Q: What is the target?

A: A bacterial DNA-binding protein of the MmcQ/YjbR family, or possibly one domain of it. The binder is a helical miniprotein of 64 residues.

Q: These are the starting sequences.

Target: MSLLTLEEIKATCLAKAGSSAGYPFGEGTLVFKVLDRMFALISEDENPLRLNLKCDPEDAQALRAQYPAIIPGYHMNKRHWNSLLLDGSLPEKLVHELIDHSYQLVVAKMSQAQQRKLRAVDRGS

Binder: SALKLYQSVLKLAEKSDDPKEVMEMIAKAFKAAKSDKKLVEGLKTKAQMWAEDDELEELFAELQ

This is the structural model for those sequences.
Amino acid sequence: MSLLTLEEIKATCLAKAGSSAGYPFGEGTLVFKVLDRMFALISEDENPLRLNLKCDPEDAQALRAQYPAIIPGYHMNKRHWNSLLLDGSLPEKLVHELIDHSYQLVVAKMSQAQQRKLRAVDRGS
Amino acid sequence: SALKLYQSVLKLAEKSDDPKEVMEMIAKAFKAAKSDKKLVEGLKTKAQMWAEDDELEELFAELQ
């Protein structure tokens, strides 16, 4: 088991094309967006860190049944969001895959114009 | 006031499990906030936390 750090999560999220981070509610809650759509939220002042990710509803239920550290989204739509407690019990590879899953779900719901914009940003870097 | 409605959204989001209830309050707060950039940013983020996908796109289209 491995313990992911805040800096590792930030680096993973910010490596995604078109991503940015901000504090729309002030200190303590870091939000990651692709263009202007949120795909990840970290409660920085929590111990363990709490990482909130969008997930396919059926996959979310399966993950919650398998991993005690994956719970229904805290103060969020519990059908679409999971909270990951980064306490060292979750495989590091799984956490990275779930971050990518959240990002891809958000991108998939964007218009074709927005998706073309993301492809342009990626090529231009 | 817009700030009072925004603060009501924050309180409701902490205790509610009903996305419809939260989104109704967010819609009210958006109407009052209009061009207040900070309030609009926070409300957009709360909408993303609570909305179903089709609600979210509809709301974002209205804000353009």
């Amino acid at each position: 088991m491995s313990l992911l750090t805040l800096e590792e999560i930030k680096a993973t999220c910010l490596a995604k094309a078109g991503s940015s981070a901000g504090y729309p509610f002030g200190e303590g809650t870091l939000v990651f967006k692709v263009l202007d759509r949120m795909f990840a939220l970290i409660s920085e002042d929590e111990n363990p860190l709490r990482l909130n990710l969008k997930c396919d509803p059926e996959d979310a239920q399966a993950l919650r049944a398998q991993y005690p550290a994956i719970i229904p989204g805290y103060h969020m739509n519990k059908r679409h969001w999971n909270s990951l407690l980064l306490d060292g019990s979750l495989p590091e590879k799984l956490v990275h895959e779930l971050i990518d899953h959240s990002y891809q779900l958000v991108v998939a719901k964007m218009s074709q114009a927005q998706q073309r914009k993301l492809r342009a940003v990626d090529r231009g870097s | 006031s817009a700030l009072k409605l925004y603060q009501s959204v924050l309180k409701l989001a902490e205790k509610s499990d009903d996305p419809k209830e939260v989104m109704e309050m967010i819609a009210k707060a958006f109407k009052a906030a209009k061009s207040d950039k900070k309030l609009v940013e926070g409300l957009k983020t709360k909408a993303q936390m609570w909305a179903e996908d089709d609600e979210l796109e509809e709301l974002f289209a209205e804000l353009q």

Where is the site?

A: It spans the target's strands, including Lys33, Arg37, Met38, Leu41, Lys54 and Trp81, loops carrying Pro24, Phe25, Asp36 and His75 through His80, and a helix bearing Lys109. All structures and outcomes here are computed, not measured.

Q: The first round edits the binder with L10F, A13S and T45V. Leu10 has no steady contact, Ala13 grazes target His75, and Thr45 packs on target Pro24, Phe25 and Val31. Does this make a better binder?

A: Yes, by prediction, and it becomes the running best. Phe10 reaches target Phe25, Val45 adds target Met38, and Ser13 still only grazes. Fuller coverage of this greasy patch may help, though no edit is isolated.

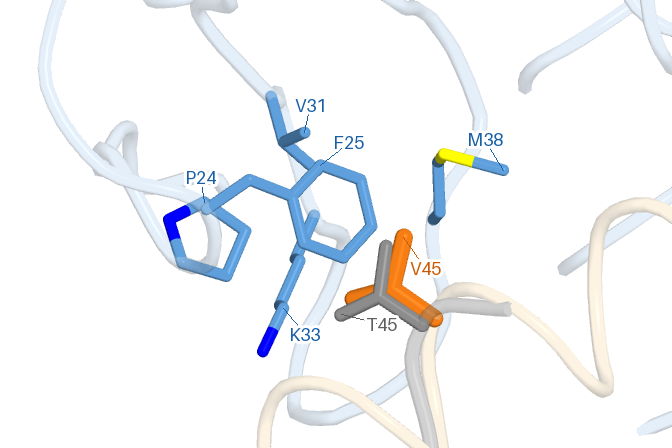
T45V beside target Pro24, Phe25, Val31 and Met38, with the old side chain gray, the new one orange and target residues blue. The close-ups each come from a single predicted structure, whose polar contacts are dashed; the text goes by what most predictions agree on, which may be fewer bonds.

Q: Next are G42F, Q48E and E52I. Gly42 skims target Pro24 and Phe25. Gln48 packs on target Arg37 and Met38 and hydrogen-bonds to Met38 and Trp81. Glu52 bonds to target Asn77, Arg79 and His80. Would the grip tighten or loosen?

A: It is predicted to loosen greatly. Phe42 packs on target Phe25 as binder Phe10 loses it, and Glu48 keeps the old contacts. Ile52 cannot supply the hydrogen bonds or salt bridge, a likely cost.

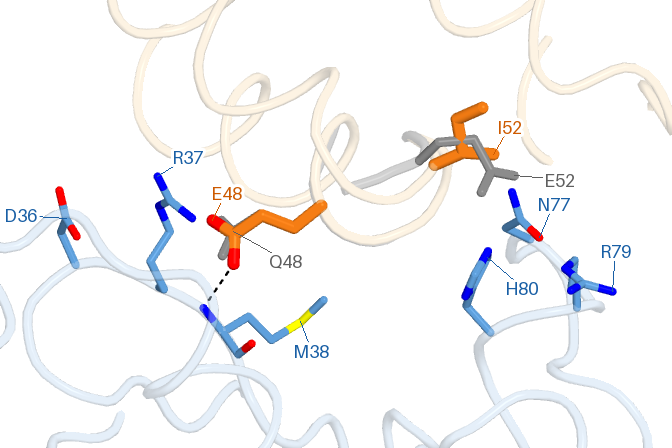
Q48E and E52I near target Arg37, Met38, Asn77, Arg79 and His80.

Q: What about G42W, M49L and E57Y? Gly42 has little contact, Met49 lies against target Phe25, Met38, Leu41 and Met76, and Glu57 pairs with target Arg37. Are they worth keeping?

A: No, predicted binding declines sharply. Leu49 keeps its neighbours and adds target Trp81, but Trp42 hardly engages, and Tyr57 trades its salt bridge for packing on target Lys109. Binder Glu41 also loses target Lys33, so lost charge pairing may matter.

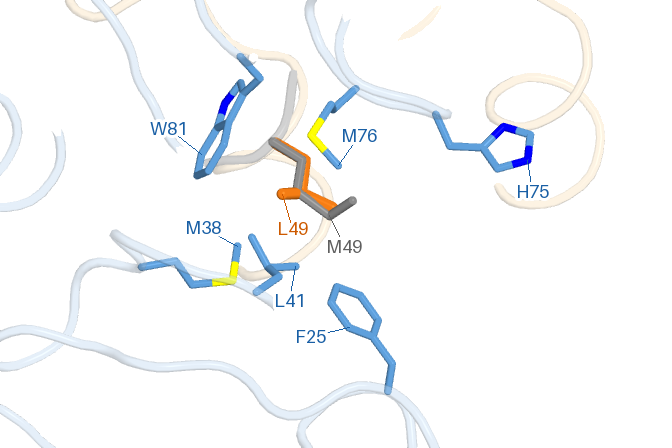
M49L among target Phe25, Met38, Leu41, Met76 and Trp81.

Q: Take E41P, W50M and A51G. Glu41 meets target Pro24 and Lys33, Trp50 lies along target His75, Met76 and Asn77, and Ala51 brushes target Asn77 and His80. Is binding tighter or looser than in the running best?

A: Far looser, in the model. Pro41 makes no steady contact, Gly51 only brushes, and Met50 loses the packing and hydrogen bond at target His75. Methionine probably cannot cover that loop as a broad ring does, and proline may strain the helix.

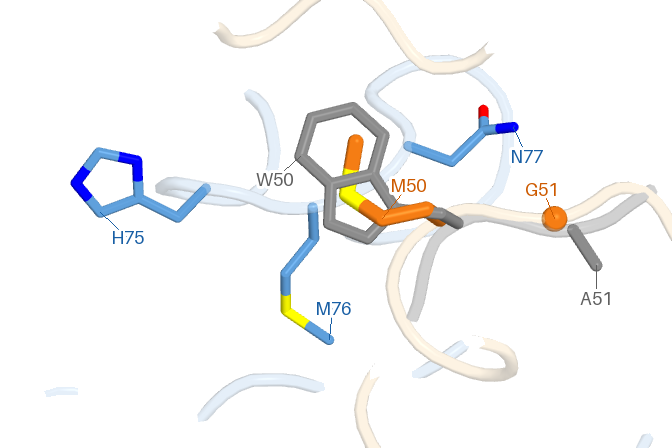
W50M and A51G beside target His75, Met76 and Asn77.

Q: Now Q48L, M49I and E52T. Gln48 bonds to the backbone of target Met38, Met49 fills the hydrophobic pocket, and Glu52 holds target Asn77, Arg79 and His80. Is this a better binder?

A: No, a much worse one by prediction. The model cannot place it reliably, so there are no contacts to interpret. Changing several central residues together may be too disruptive.

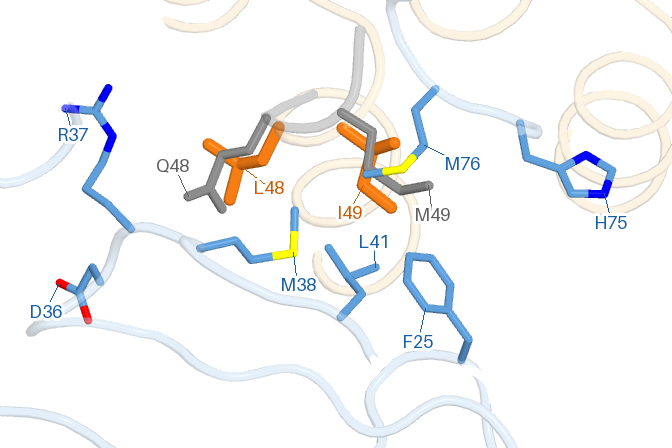
M49I and Q48L with target Phe25, Arg37, Met38, Leu41 and Met76.

Q: Consider E14L and V45M. Glu14 packs on target His75 and bonds to it through the backbone, while Val45 covers target Pro24, Phe25, Val31 and Met38. Would these tighten the grip?

A: They are expected to loosen it. Leu14 keeps its contacts, but Met45 swaps target Val31 for Lys33, and binder Gln48 loses its bond to target Trp81. The longer side chain may unsettle the helix's seating.

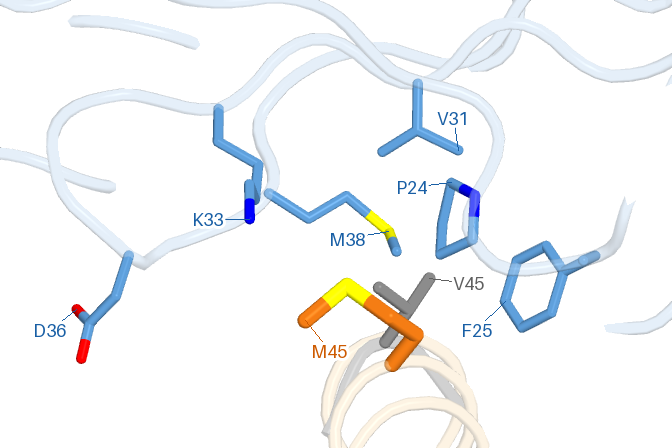
V45M beside target Pro24, Phe25, Val31, Lys33 and Met38.

Q: Suppose F10L, V45T and A51G are adopted. Phe10 touches target Phe25, Val45 sits on the same greasy patch, and Ala51 has only glancing contacts. Are they worth keeping?

A: Not especially; predicted binding barely changes, and the running best stays. Leu10 still reaches target Phe25, Gly51 grazes target Asn77, and Thr45 keeps the packing while hydrogen-bonding to target Lys33. Either small branched residue seems to fit at 45.

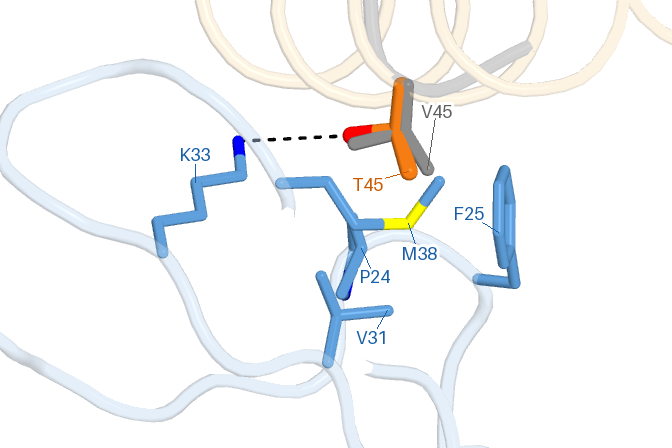
V45T near target Pro24, Phe25, Val31, Lys33 and Met38.

Q: Then come E14K, A51G and L56I. Glu14 rests on target His75, Ala51 skims target Asn77 and His80, and Leu56 has no steady contact. Does this variant bind more tightly or more loosely?

A: More tightly, the prediction says, so all three carry forward. Lys14 keeps the same hold on target His75, Gly51 skims target Asn77, and Ile56 stays off the interface. The contacts do not explain the gain.

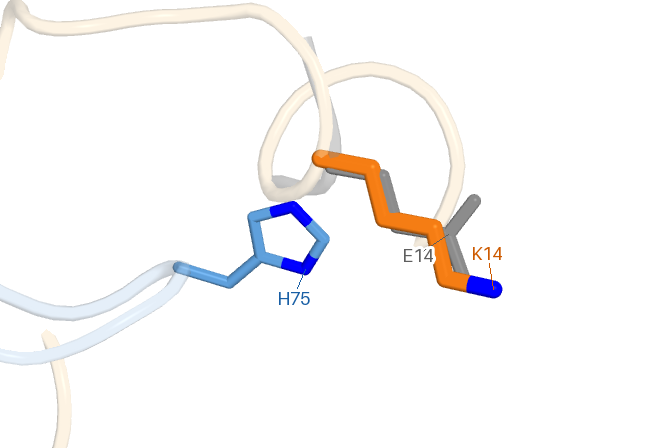
E14K beside target His75.

Q: How about K44R, M49W and W50Y? Lys44 grazes target Asp36, Met49 occupies the pocket, and Trp50 covers target His75 to Asn77. Do they improve the binder?

A: No, it is predicted to be far worse, with no trustworthy docked arrangement. Tryptophan may be too bulky at 49, but that is a guess without contacts.

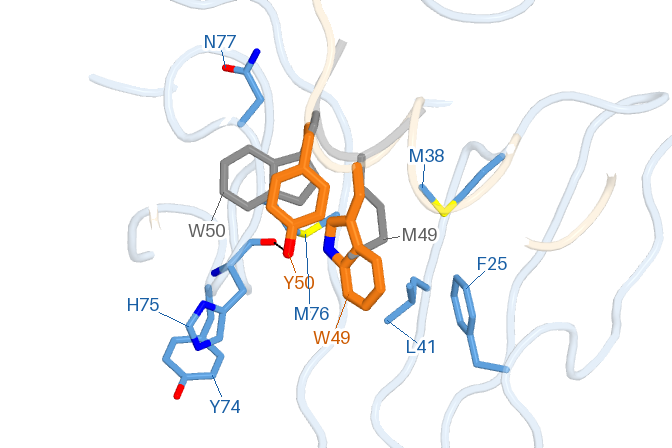
M49W and W50Y with target Phe25, Met38, Leu41, His75 and Met76.

Q: The next round has F10Y, Q48E and M49I. Phe10 and Met49 both pack on target Phe25, and Gln48 lies against target Arg37 and Met38. Would the grip tighten or loosen?

A: Loosen, as modelled. Glu48 gains a salt bridge to target Arg37, but neither Tyr10 nor Ile49 holds target Phe25. Uncovering that ring plausibly outweighs the new charge pair.

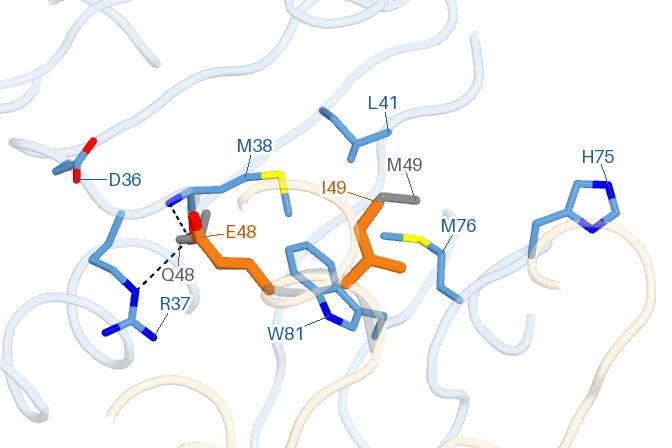
M49I and Q48E near target Arg37, Met38, Leu41, Met76 and Trp81.

Q: Now K14L, D17F and Q48R. Lys14 holds target His75, Asp17 brushes target Lys78, and Gln48 bonds to target Met38 beside Arg37. Are these worth adopting?

A: No, computed binding falls steeply. Leu14 keeps its contacts and Phe17 packs on target Lys78. Arg48, however, loses the bond to target Met38 and brings positive charge close to target Arg37, which probably repels it.

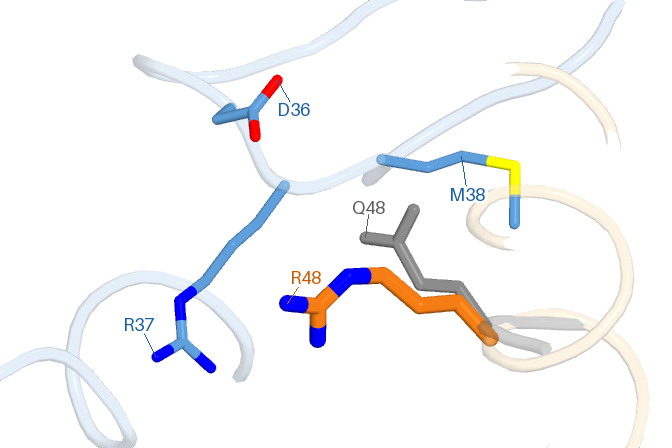
Q48R beside target Asp36, Arg37 and Met38.

Q: Take P19E and F60H. Pro19 packs on target Asn77, and Phe60 on target Arg37. How does binding compare with the running best?

A: It is predicted to be looser. Glu19 hardly reaches target Asn77, while His60 stays on target Arg37. Histidine may be a poorer partner for arginine than a phenyl ring is, or the lost proline packing may matter.

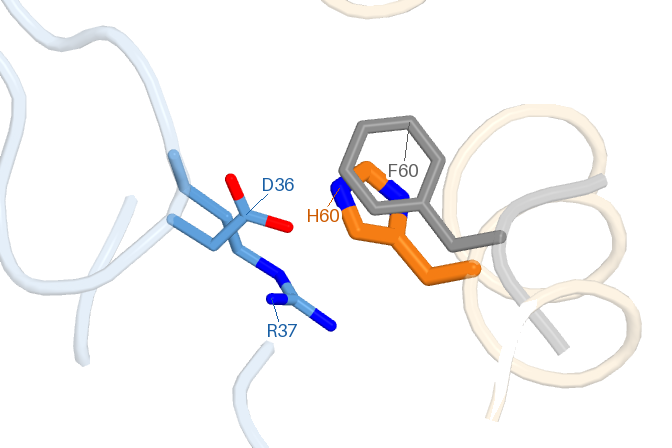
F60H near target Asp36 and Arg37.

Q: What of M25H and F30L? Binder Met25 and Phe30 lie in the second helix, with no steady target contact. Do these edits make a better binder?

A: Yes, by prediction, and this is the new running best. Neither His25 nor Leu30 makes steady contact either. The effect may come through the binder's own fold, since the contacts offer no explanation.

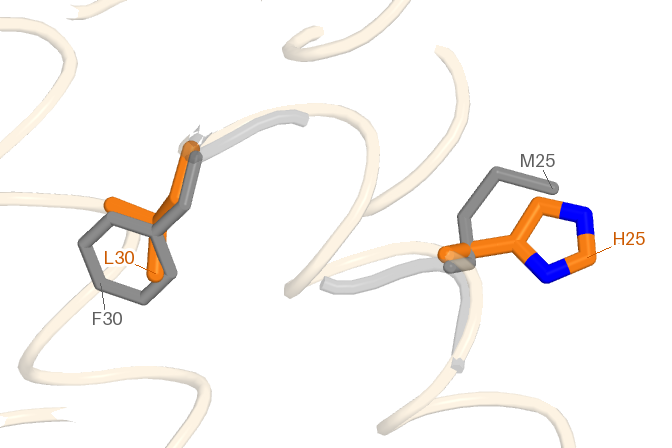
M25H and F30L, with no target residue close enough to be drawn.

Q: Next are D17I, K44R and E52K. Asp17 and Lys44 graze target Lys78 and Asp36 respectively, and Glu52 packs on and hydrogen-bonds to target His80. Would they tighten or loosen the grip?

A: Loosen it greatly, in the model. Ile17 and Arg44 remain marginal, and Lys52 has no steady contact. A positive charge probably suits this basic loop poorly.

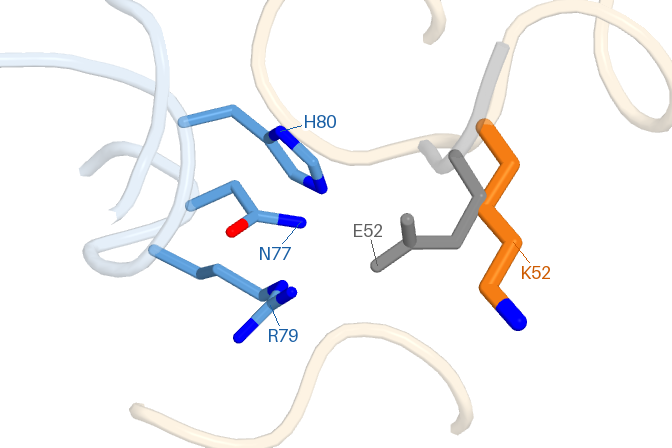
E52K near target Asn77, Arg79 and His80.

Q: Suppose F10L and W50Y are adopted. Phe10 packs on target Phe25, and Trp50 on target His75, Met76 and Asn77. Should they stay?

A: No, predicted binding declines. Leu10 keeps its contact, and Tyr50 keeps the hydrogen bonds but stops packing on target Asn77. Since F10L appeared earlier in a neutral round, the smaller ring at 50 is the likelier cause.

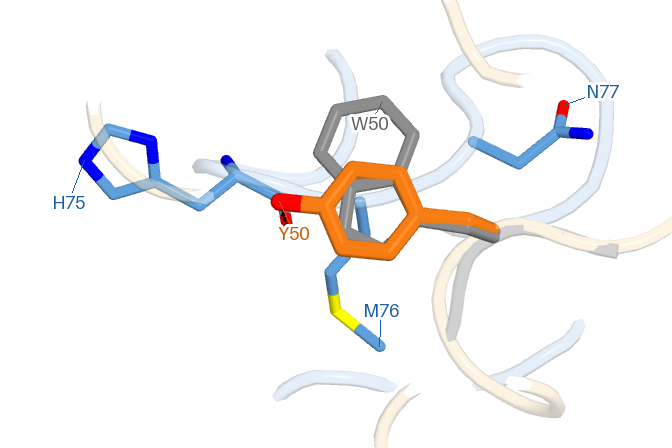
W50Y beside target His75, Met76 and Asn77.

Q: Consider E41V, K44R and M49E. Glu41 meets target Pro24 and Lys33, Lys44 skims target Asp36, and Met49 fills the pocket. Is binding tighter or looser?

A: Much looser, as computed. Val41 forfeits the salt bridge, and Arg44 packs on target Asp36 but nears the like charge of Arg37. Glu49 loses target Phe25, Met38 and Leu41, probably because a carboxylate is costly to bury among them.

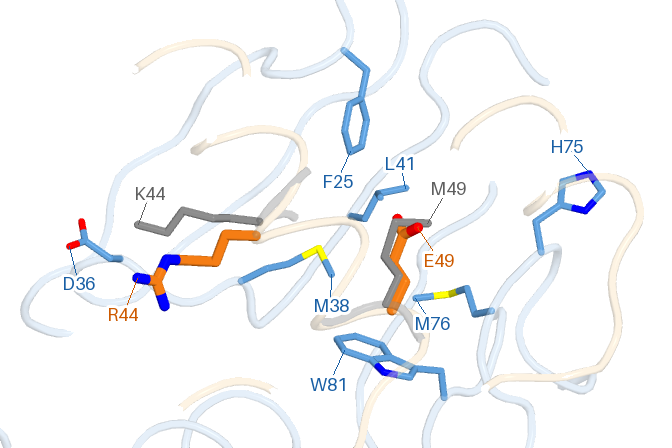
M49E and K44R with target Phe25, Asp36, Met38, Leu41 and Met76.

Q: Now K14Q, P19S and K46Y. Lys14 holds target His75, Pro19 now only brushes target Asn77, and Lys46 packs on target Phe25. Is this binder better?

A: No, it is predicted to be worse. Ser19 and Tyr46 keep similar contacts, but Gln14 largely lets go of target His75, and binder Phe10 and Trp50 lose some packing. Those losses may add up.

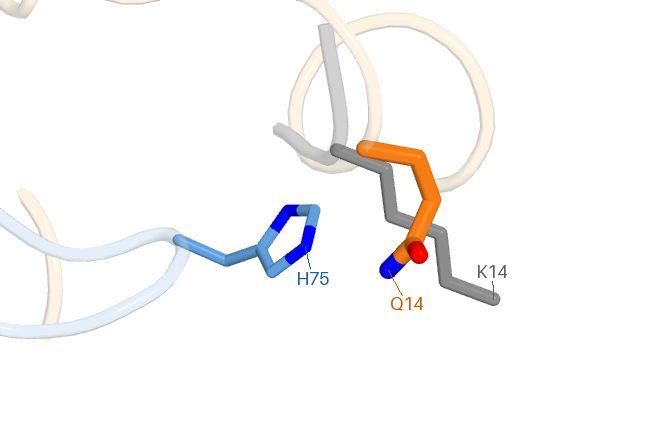
K14Q beside target His75.

Q: What about M49Y, D53S and F60W? Met49 sits in the pocket, Asp53 forms salt bridges with target Lys54 and Lys109, and Phe60 rests on target Arg37. Would the grip tighten or loosen?

A: The model has it loosening sharply. Tyr49 keeps the same neighbours, and Trp60 adds target Asp36. Ser53 hydrogen-bonds to target Lys54 but gives up the salt bridges. That loss, or crowding at 49, could be responsible.

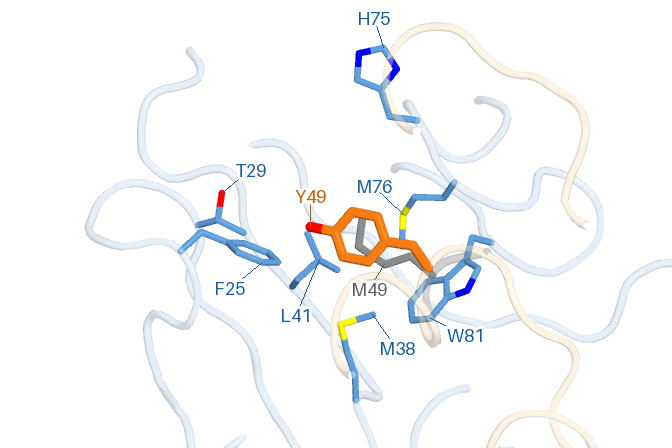
M49Y among target Phe25, Met38, Leu41, Met76 and Trp81.

Q: Which design is best overall?

A: The one combining L10F, A13S, E14K, M25H, F30L, T45V, A51G and L56I. It is predicted to bind far better than the start, with a confidently modelled interface.

Its sequence: SALKLYQSVFKLSKKSDDPKEVMEHIAKALKAAKSDKKLVEGLKVKAQMWGEDDEIEELFAELQ

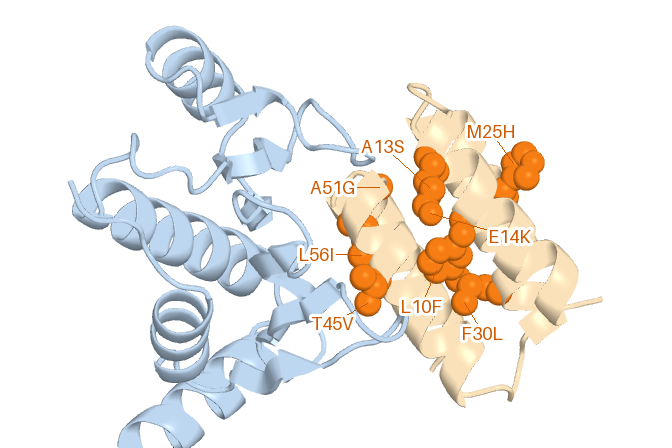
The final complex, with the target pale blue, the binder pale orange and side chains that differ from the start as orange spheres.

Q: What does this target want from a binder?

A: The edits came in groups, so each preference is an inference. The predictions favor a central helix with flexible, hydrophobic Met49 against target Phe25, Met38, Leu41 and Met76, broad Trp50 along target His75 to Asn77, and neutral, polar Gln48 bonding to the backbone of target Met38. Every round replacing any of these fares worse. Position 45 suits a small branched residue, while binder Phe10 and Lys46 help cover target Phe25 and binder Lys14 rests on target His75.

Around that core, they favor acids facing the target's basic side chains: Glu41 toward Lys33, Glu52 toward His80 and its loop, Asp53 toward Lys54 and Lys109, and Glu57 toward Arg37, which binder Phe60 also packs on. They disfavor positive charge at binder positions 48 and 52, charge, branching or bulky rings at 49, smaller side chains at 50, large aromatics at 42, and giving up the acidic rim.